Reading a Nanobody Interface Through Its Mutations: A DUF6894 Family Protein as Target

The target is a DUF6894 family protein from unclassified Devosia; the sequence shown may be one domain of it. The binder is a nanobody, numbered straight along its chain.

Target sequence: MPRFFFDIHDSDGLFRDDAGLELENMDVAVGMARRTLSDMVRDAFRDSQTTELSVQIRDGSQGPVVLTVKLETRDEAEDQSR
Starting binder sequence: QVQLVESGGGLVQAGGSLRLSCAASGIRFSKYNFGWYRQAPGKERELVAGIDALFGRPYYADSVKGRFTISRDNAKNTVYLQMNSLKPEDTAVYYCAAVNRFRPDLKYWGQGTQVTVSS

Structure prediction before any mutation:
């Protein structure tokens, strides 16, 4: 089975995956990355931070697939100048 | 304040099963690798099973492979150790540990739960 590597970018920086996982195909890897992002989002909401979270999937033969979530809180009612 | 609280220990006959739980609070759960360690009297603390922060990749000591299963529930901030086919040599205090994946020197321990396997 091909081996996929999952690099993570969050508010603490970049985590490069040196171990990887043997998975059937890229569709399976994307599903795992989506689940991982969901957990990261849940934790990020607990901190109430504005941040960008990403998971990059590498397998060495296909181009990298990147999944990104941006978390943002805007108070547009308070941003009006007079 | 970080807290790791183990539960599920007890007395069981050889061949029996137990499920340990470790409830974590005060940390960003998704940033921590978790492990179960055990320490028998007069022995050094040893890694039994580990599970990585983001992908749930398990690691097992050779002595427990095929018998123990580690898992994590990120929604509940809880790590589990399912222990099947227990042997008297599995008797020990079991500790949950959390290690920050960016700062491996940041490590937290639970107070431990006793597992006793009678022959």
């Amino acid at each position: 089975m091909p081996r996929f590597f999952f690099d993570i970018h969050d508010s603490d920086g970049l985590f490069r995956d040196d171990a990887g996982l043997e998975l059937e195909n890229m569709d399976v890897a994307v599903g795992m990355a989506r689940r991982t992002l969901s957990d990261m989002v849940r934790d990020a909401f607990r901190d109430s931070q504005t941040t960008e979270l990403s998971v990059q999937i590498r397998d060495g033969s296909q181009g990298p697939v990147v999944l990104t979530v941006k978390l943002e809180t805007r108070d547009e009612a308070e941003d009006q100048s007079r | 304040q970080v807290q790791l609280v183990e539960s599920g220990g007890g007395l069981v006959q050889a061949g029996g099963s137990l499920r340990l739980s470790c409830a974590a609070s005060g940390i960003r759960f998704s940033k921590y690798n978790f492990g179960w360690y055990r320490q028998a009297p007069g022995k050094e603390r040893e890694l039994v099973a580990g599970i990585d922060a983001l992908f749930g990749r398990p690691y097992y000591a050779d002595s427990v492979k095929g018998r123990f299963t580690i898992s994590r529930d990120n929604a509940k901030n809880t790590v589990y150790l399912q222990m099947n086919s227990l042997k008297p040599e599995d008797t020990a205090v079991y500790y949950c540990a959390a290690v920050n994946r960016f700062r491996p020197d940041l490590k937290y321990w639970g107070q431990g739960t006793q597992v006793t396997v009678s022959s």

Structures and outcomes alike are computed, not measured: each effect comes from comparing how a structure prediction model rated the interfaces before and after a change.

Trial 1. Consider Ser30Asp, in CDR1 of the binder, which is predicted to worsen binding. The starting design remained the parent. Neither version was placed reliably against the target, so no contact at position 30 could be trusted before or after the mutation. The change swaps a small polar side chain for a negatively charged one, but the contacts do not explain the result.

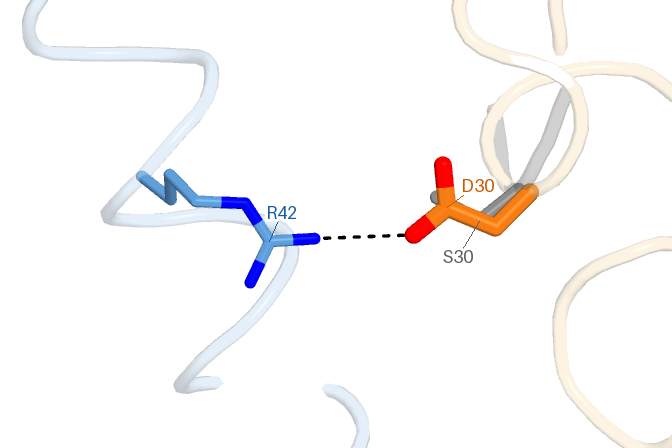
Close-up of Ser30Asp, with the old side chain in gray, the new one in orange and the target's Arg42 in blue; the old binder is laid onto the new pose. Here and below, any dashes link polar atoms that lie close in one sampled model; the text goes by what most predictions agree on, which may be fewer bonds.

Trial 2. Leu54Phe, in CDR2, was evaluated for its effect on binding to the target, and the predicted call is strongly favorable. It became the new parent. Leu54 had no dependable contacts, because the starting complex had no settled pose. Phe54 lay against the target's Ile8, Phe15, Thr36 and Met40. A plausible reason is that the larger, aromatic side chain offered more nonpolar surface to this mostly hydrophobic patch.

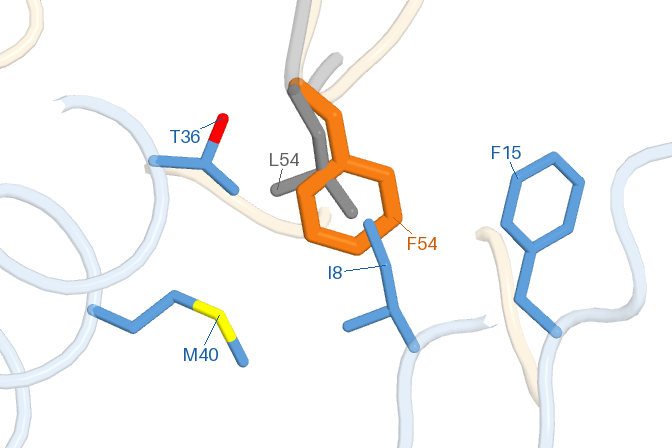
Close-up of Leu54Phe beside the target's Ile8, Phe15, Thr36 and Met40.

Trial 3. The complex between the target and the Arg28Lys, Phe29Asn, Phe102Leu variant is predicted to bind far less tightly than the parent, which was kept. In the parent, Arg28 of CDR1 formed a salt bridge with the target's Asp47, hydrogen bonded to Thr51 and touched Asp43 and Ala44. The backbone of Phe29 hydrogen bonded to Asp43. Phe102, in CDR3, was surrounded by target residues Ile8, His9, Asp10, Asp12, Gly13, Leu14 and Phe15. The variant had no reliable placement, so all these contacts were lost from view. Three mutations came together, and this trial cannot say which did the harm.

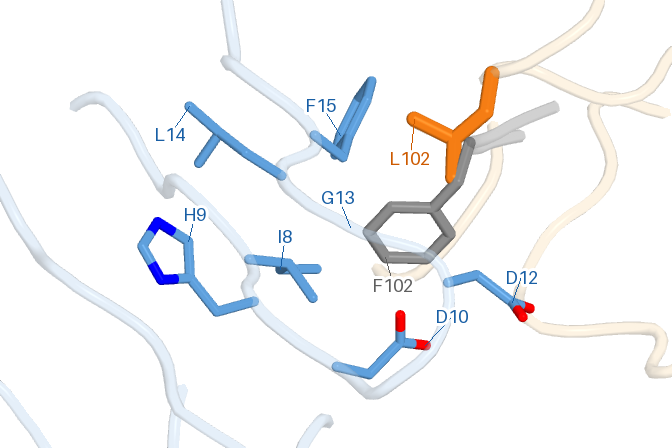
Close-up of Phe102Leu, with the target's Ile8, His9, Asp10, Asp12, Gly13, Leu14 and Phe15.

Trial 4. Predicted binding verdict, Arg28Gln, Phe54Ile and Phe55Met in the binder: much worsened. The parent stayed in place. Gln28 kept contact with Asp43, hydrogen bonding to its backbone, but lost the salt bridge with Asp47 and the bond to Thr51. Ile54 still touched Ile8 and Phe15, while its backbone hydrogen bonded to Thr36. Met55 kept Phe6 and Leu21 but exchanged Met32 for Thr36. Nearby, Ser30 lost Asp39 and Lys31 lost its salt bridge with Asp10. The missing charge at position 28 may have contributed, though the mutations were not separated.

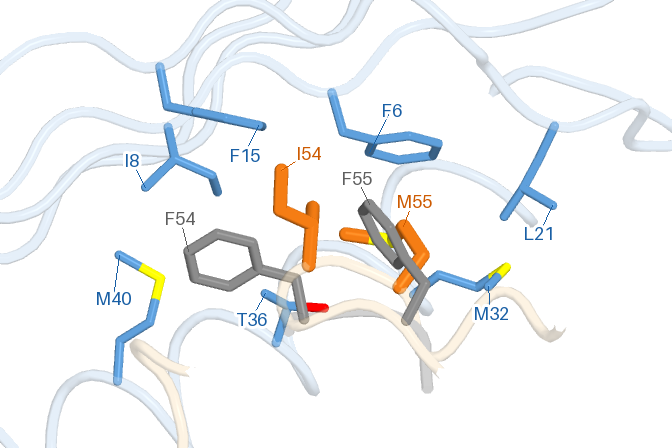
Close-up of Phe55Met and Phe54Ile, with the target's Phe6, Ile8, Phe15, Leu21, Met32, Thr36 and Met40.

Trial 5. Following Arg28Gly, binding to the target was reduced, according to the prediction, and the parent was retained. This mutation tested position 28 alone. Arg28 had reached Asp43, Ala44, Asp47 and Thr51; Gly28 kept only a marginal contact with Asp43. Glycine has neither charge nor a side chain to reach with, so the loss of the salt bridge and hydrogen bond probably accounts for the decline.

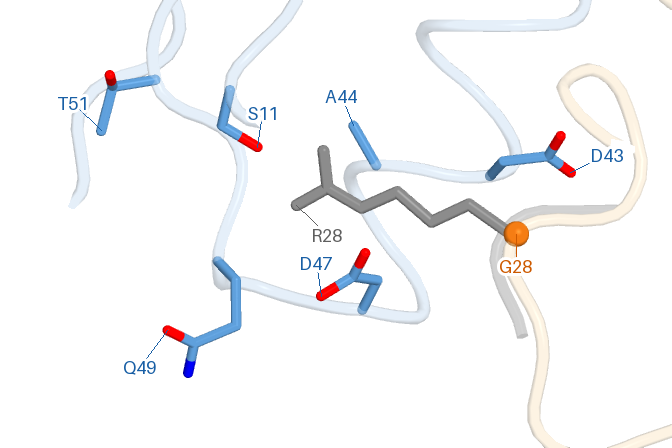
Close-up of Arg28Gly, with the target's Ser11, Asp43, Ala44, Asp47, Gln49 and Thr51.

Trial 6. Consider Lys31His, in CDR1, which is predicted to worsen binding greatly. The parent was unchanged. Lys31 had formed salt bridges with two acids of the target, Asp10 and Asp12. His31 held on to Asp10 through a hydrogen bond and close contact, but no longer engaged Asp12. Arg28 picked up a salt bridge with Asp12, yet lost its contact with Ala44. Histidine is shorter than lysine and often uncharged, which probably makes it a weaker partner for a pair of acids.

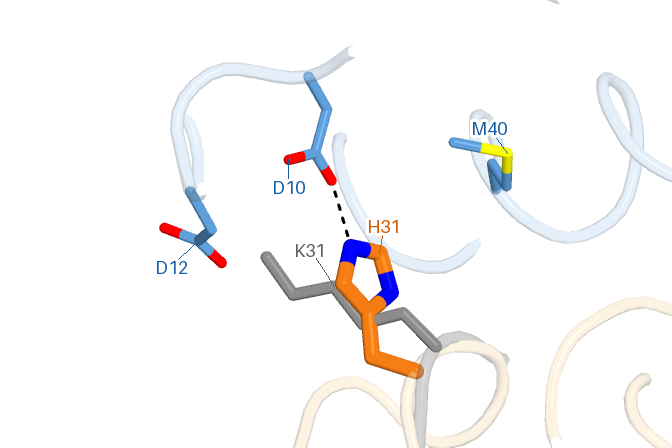
Close-up of Lys31His, with the target's Asp10, Asp12 and Met40.

Trial 7. Asn100Lys, in CDR3, was evaluated for its effect on binding to the target, and the predicted call is strongly unfavorable. The parent was kept. Asn100 had hydrogen bonded to the target's Asp12. With Lys100 the model no longer gave a dependable pose, so no replacement contact could be read. Charge alone would not have warned of this, since lysine and aspartate attract; the contacts leave the size of the loss unexplained.

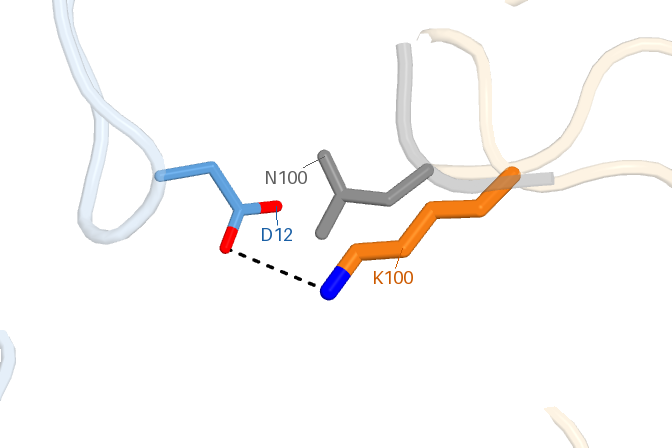
Close-up of Asn100Lys beside the target's Asp12.

Trial 8. The complex between the target and the Ser30Val variant is predicted to bind about as tightly as the parent, which was not replaced. Ser30 had touched Asp39 and hydrogen bonded to Asp43 through both its side chain and its backbone. Val30 gave up the side-chain bond but kept the backbone one, stayed against Asp39 and added Met40. The extra nonpolar contact may have offset the lost hydrogen bond.

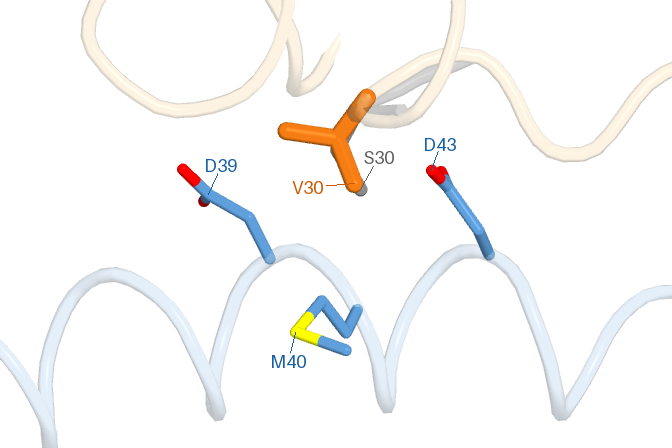
Close-up of Ser30Val, with the target's Asp39, Met40 and Asp43.

Trial 9. Predicted binding verdict, Arg28Ile, Ser30Thr and Phe102Ile in the binder: much worsened. The parent carried on. Ile28 kept only Asp43, without the salt bridge to Asp47 or the bond to Thr51. Thr30 preserved both of serine's hydrogen bonds to Asp43. Ile102 touched Asp12 alone, where Phe102 had met seven residues, and the Phe29 backbone lost its bond to Asp43. The damage lies around positions 28 and 102 rather than 30, but the mutations were not tested apart here.

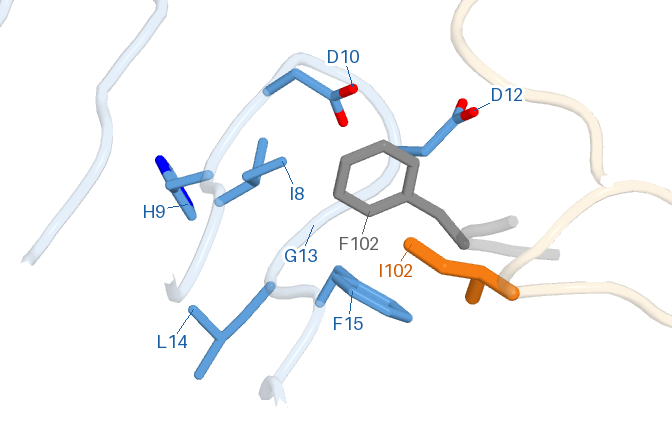
Close-up of Phe102Ile, with the target's Ile8, His9, Asp10, Asp12, Gly13, Leu14 and Phe15.

Trial 10. Following Asp52Thr, Arg101Met and Asp105Glu, binding to the target was enhanced, according to the prediction, and this variant became the new parent. Positions 52, in CDR2, and 105, in CDR3, had no steady target contact before or after. At position 101, also in CDR3, both arginine and methionine lay against Phe15. Nearby, Phe54 gained Phe6 and lost Phe15. Uncharged methionine may suit the aromatic Phe15 better than arginine, but the gain belongs to the group.

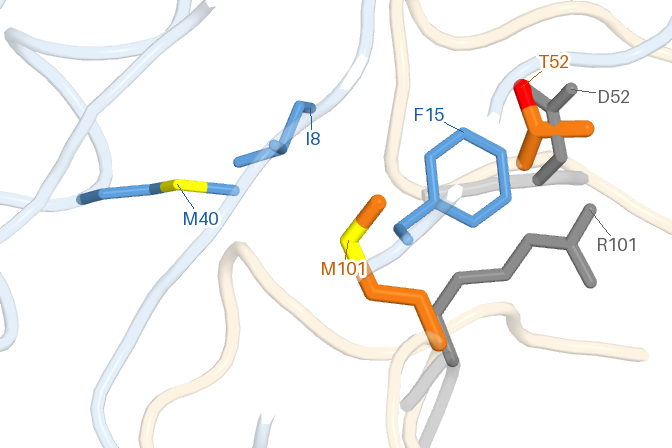
Close-up of Arg101Met and Asp52Thr, with the target's Ile8, Phe15 and Met40.

Trial 11. Consider Lys31Tyr, Phe55Trp and Phe102His together, which are predicted to worsen binding greatly. The parent was retained. Tyr31 hydrogen bonded to Asp10 and touched Met40 and Ala44, but the salt bridges with Asp10 and Asp12 were gone. Trp55 kept Phe6, Leu21 and Met32. His102 retained only Asp12 and Phe15. The backbone bonds from Phe29 to Asp43 and from Ala75 to Arg46 also disappeared, and Arg28 switched its hydrogen bond from Thr51 to Thr50. Losing the positive charge at position 31 is one likely contributor among several.

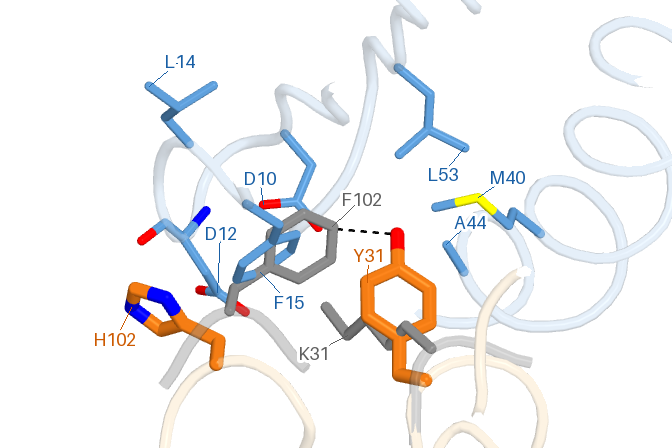
Close-up of Phe102His and Lys31Tyr, with the target's Asp10, Asp12, Leu14, Phe15, Met40, Ala44 and Leu53.

Trial 12. Phe55Trp with Arg103Asp was evaluated for its effect on binding to the target, and the predicted call is unfavorable. The parent stayed. Trp55 kept Phe6 and Leu21 but lost Met32. Arg103, in CDR3, had made a salt bridge with Asp12; Asp103 made no steady contact. Arg28 also lost its bond to Thr51. Placing a negative charge near Asp12 probably hurt, although the share due to Trp55 is unknown.

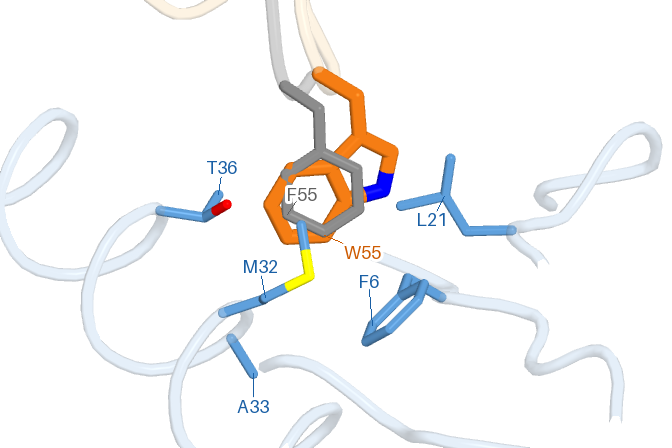
Close-up of Phe55Trp, with the target's Phe6, Leu21, Met32, Ala33 and Thr36.

Trial 13. The complex between the target and the Phe54Leu, Pro104Glu variant is predicted to bind more tightly than the parent, and it took over as the new parent. Phe54 had lain against Phe6, Ile8 and Thr36; Leu54 moved to Phe15 and Asp17. Position 104, in CDR3, had no steady target contact with either residue. Leucine is still hydrophobic, so it can suit Phe15, but the contacts do not show why the pair should score a gain.

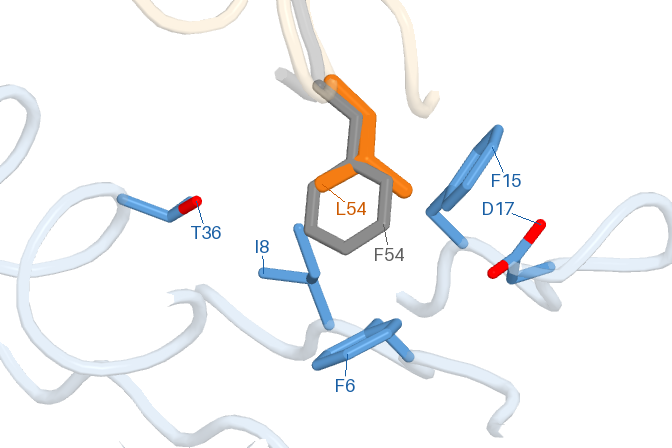
Close-up of Phe54Leu, with the target's Phe6, Ile8, Phe15, Asp17 and Thr36.

Trial 14. Predicted binding verdict, Arg57Ile and Phe102Leu in the binder: about steady. The parent was not replaced. Arg57, in CDR2, had used its side chain to hydrogen bond to the backbone of Gly20; Ile57 made no steady contact. Leu102 kept most of phenylalanine's surroundings, gaining His9 but losing Ile8 and Phe15. Leu54 added Phe6 and Met101 added Ile8, which may have compensated.

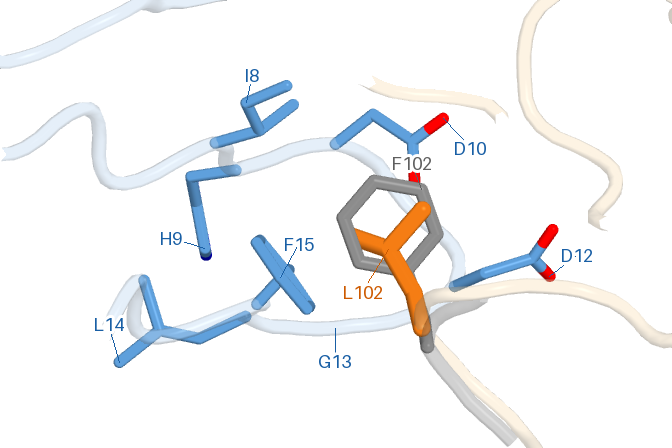
Close-up of Phe102Leu, from the variant with Arg57Ile, with the target's Ile8, His9, Asp10, Asp12, Gly13, Leu14 and Phe15.

Trial 15. Following Phe55Ile, binding to the target was greatly reduced, according to the prediction, so the parent was kept. Ile55 still touched Phe6 and Leu21 but exchanged Met32 for Thr36. Arg28 lost Asp43, Ala44 and its hydrogen bond to Thr51, though it gained contact with Asp47. Isoleucine is hydrophobic but smaller and not aromatic, so it probably fills this site less well.

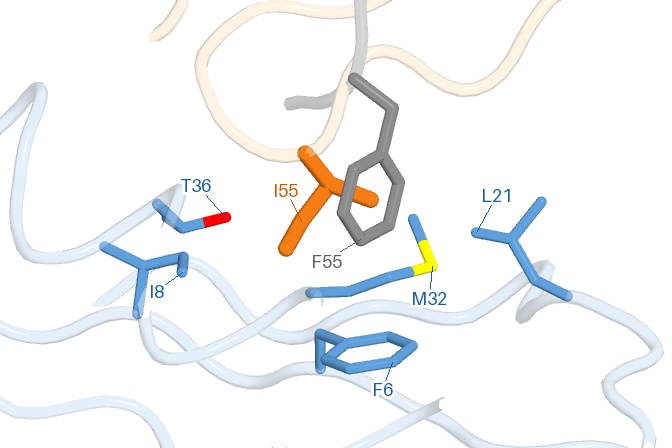
Close-up of Phe55Ile, with the target's Phe6, Ile8, Leu21, Met32 and Thr36.

Trial 16. Consider Phe102Leu by itself, which is predicted to leave binding about as it was. The parent remained. Leu102 touched the same six residues as Phe102: Ile8, Asp10, Asp12, Gly13, Leu14 and Phe15. Leu54 also gained Phe6. Leucine's nonpolar side chain appears sufficient here, without an aromatic ring.

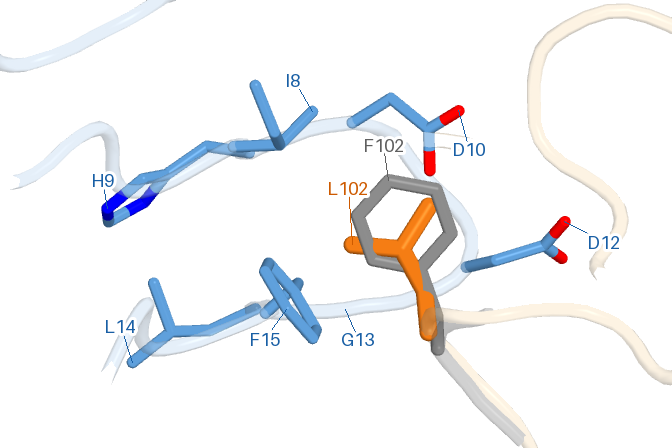
Close-up of Phe102Leu alone, with the target's Ile8, His9, Asp10, Asp12, Gly13, Leu14 and Phe15.

Trial 17. Leu54Ile with Phe102Tyr was evaluated for its effect on binding to the target, and the predicted call is unfavorable. The parent was kept. Ile54 gained Ile8 but lost Asp17. Tyr102 gained a hydrogen bond to Asp10 and lost Ile8. Arg28 lost its contact with Thr51, and Arg103 lost Asp12. The new hydrogen bond evidently did not make up for the rest, but the two mutations cannot be separated.

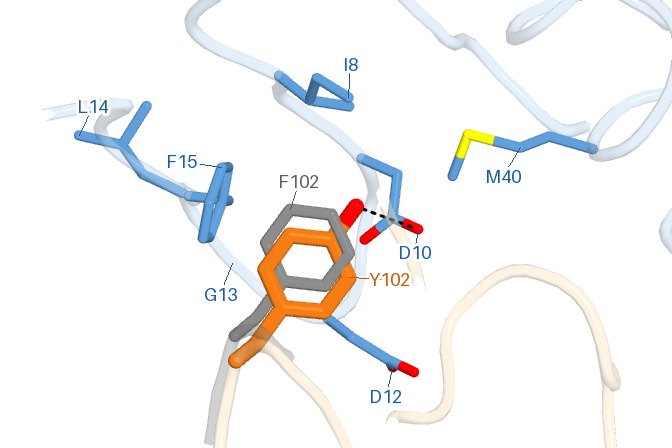
Close-up of Phe102Tyr, with the target's Ile8, Asp10, Asp12, Gly13, Leu14, Phe15 and Met40.

Trial 18. The complex between the target and the Ser30Ile variant is predicted to bind far less tightly than the parent, which held its place. Ile30 still touched Asp39, Met40 and Asp43, but both hydrogen bonds to Asp43 were gone. Arg28 also lost Thr51. Val30 had kept the backbone bond without a predicted penalty, so losing that bond may be what matters.

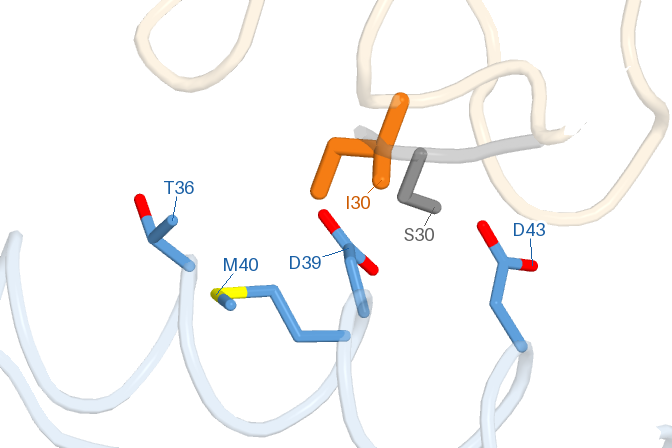
Close-up of Ser30Ile, with the target's Thr36, Asp39, Met40 and Asp43.

Trial 19. Predicted binding verdict, Arg28Glu, Leu54Thr and Asn100Glu in the binder: much worsened. The parent was retained. No dependable pose remained, so the contacts of Arg28, Leu54 with Phe15 and Asp17, and Asn100 with Asp12 were all lost. Two new negative charges facing target acids probably repelled them, though no single mutation can be blamed.

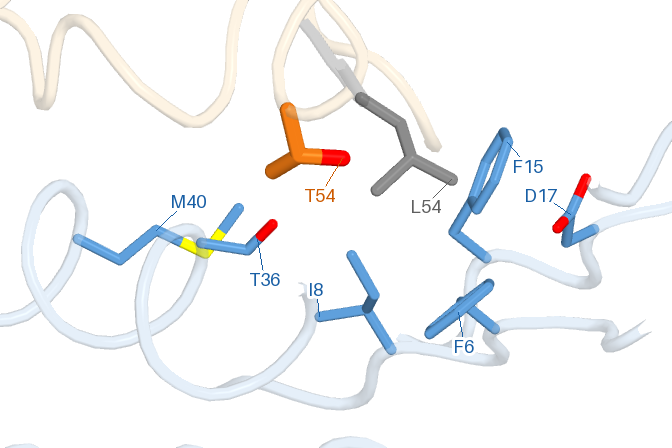
Close-up of Leu54Thr, the variant laid onto the earlier design's pose, with the target's Phe6, Ile8, Phe15, Asp17, Thr36 and Met40.

The overall best design is therefore the variant from trial 13, predicted to bind far better than the starting design.

Final binder sequence: QVQLVESGGGLVQAGGSLRLSCAASGIRFSKYNFGWYRQAPGKERELVAGITALFGRPYYADSVKGRFTISRDNAKNTVYLQMNSLKPEDTAVYYCAAVNMFREELKYWGQGTQVTVSS

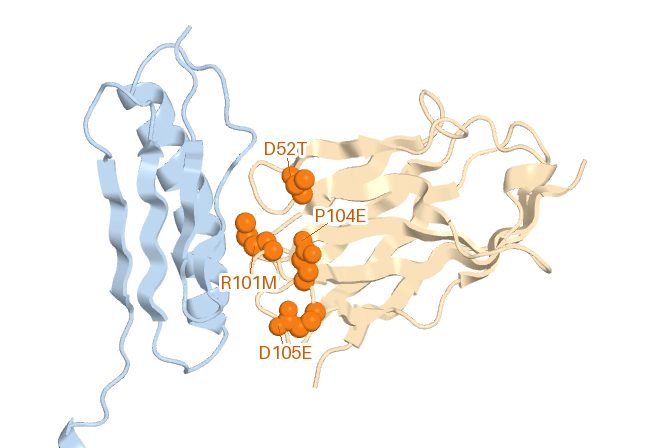
The whole final complex, with the target in pale blue, the binder in pale orange and the side chains that differ from the start as orange spheres.

What this target wants, as far as the predictions favor anything, is positive charge beside its acids and hydrophobic side chains beside its greasy patch. Arg28 should stay: glycine alone was worse, and every other replacement sat in a losing group. Lys31 serves Asp10 and Asp12, and histidine was a poor substitute. Asn100 is best left alone, since lysine failed there. Arg103 is worth keeping near Asp12, though aspartate was tried only alongside another mutation.

For the patch around Phe6, Leu21 and Met32, the predictions favor Phe55; isoleucine alone was much worse, while methionine and tryptophan appeared only in losing groups. Position 54 wants a hydrophobic residue. Phenylalanine helped first, and leucine later did so together with Glu104. Position 102 accepts phenylalanine or leucine, whereas histidine, isoleucine and tyrosine appeared only in losing combinations. Met101 beside Phe15 arrived in a winning group, so its own share is uncertain.

Position 30 tolerates serine or valine, but isoleucine and aspartate were unfavorable. Arg57 looks less essential, since its loss alongside Phe102Leu cost little. Above all, avoid adding negative charge near the target's acids or removing the positive charges that meet them.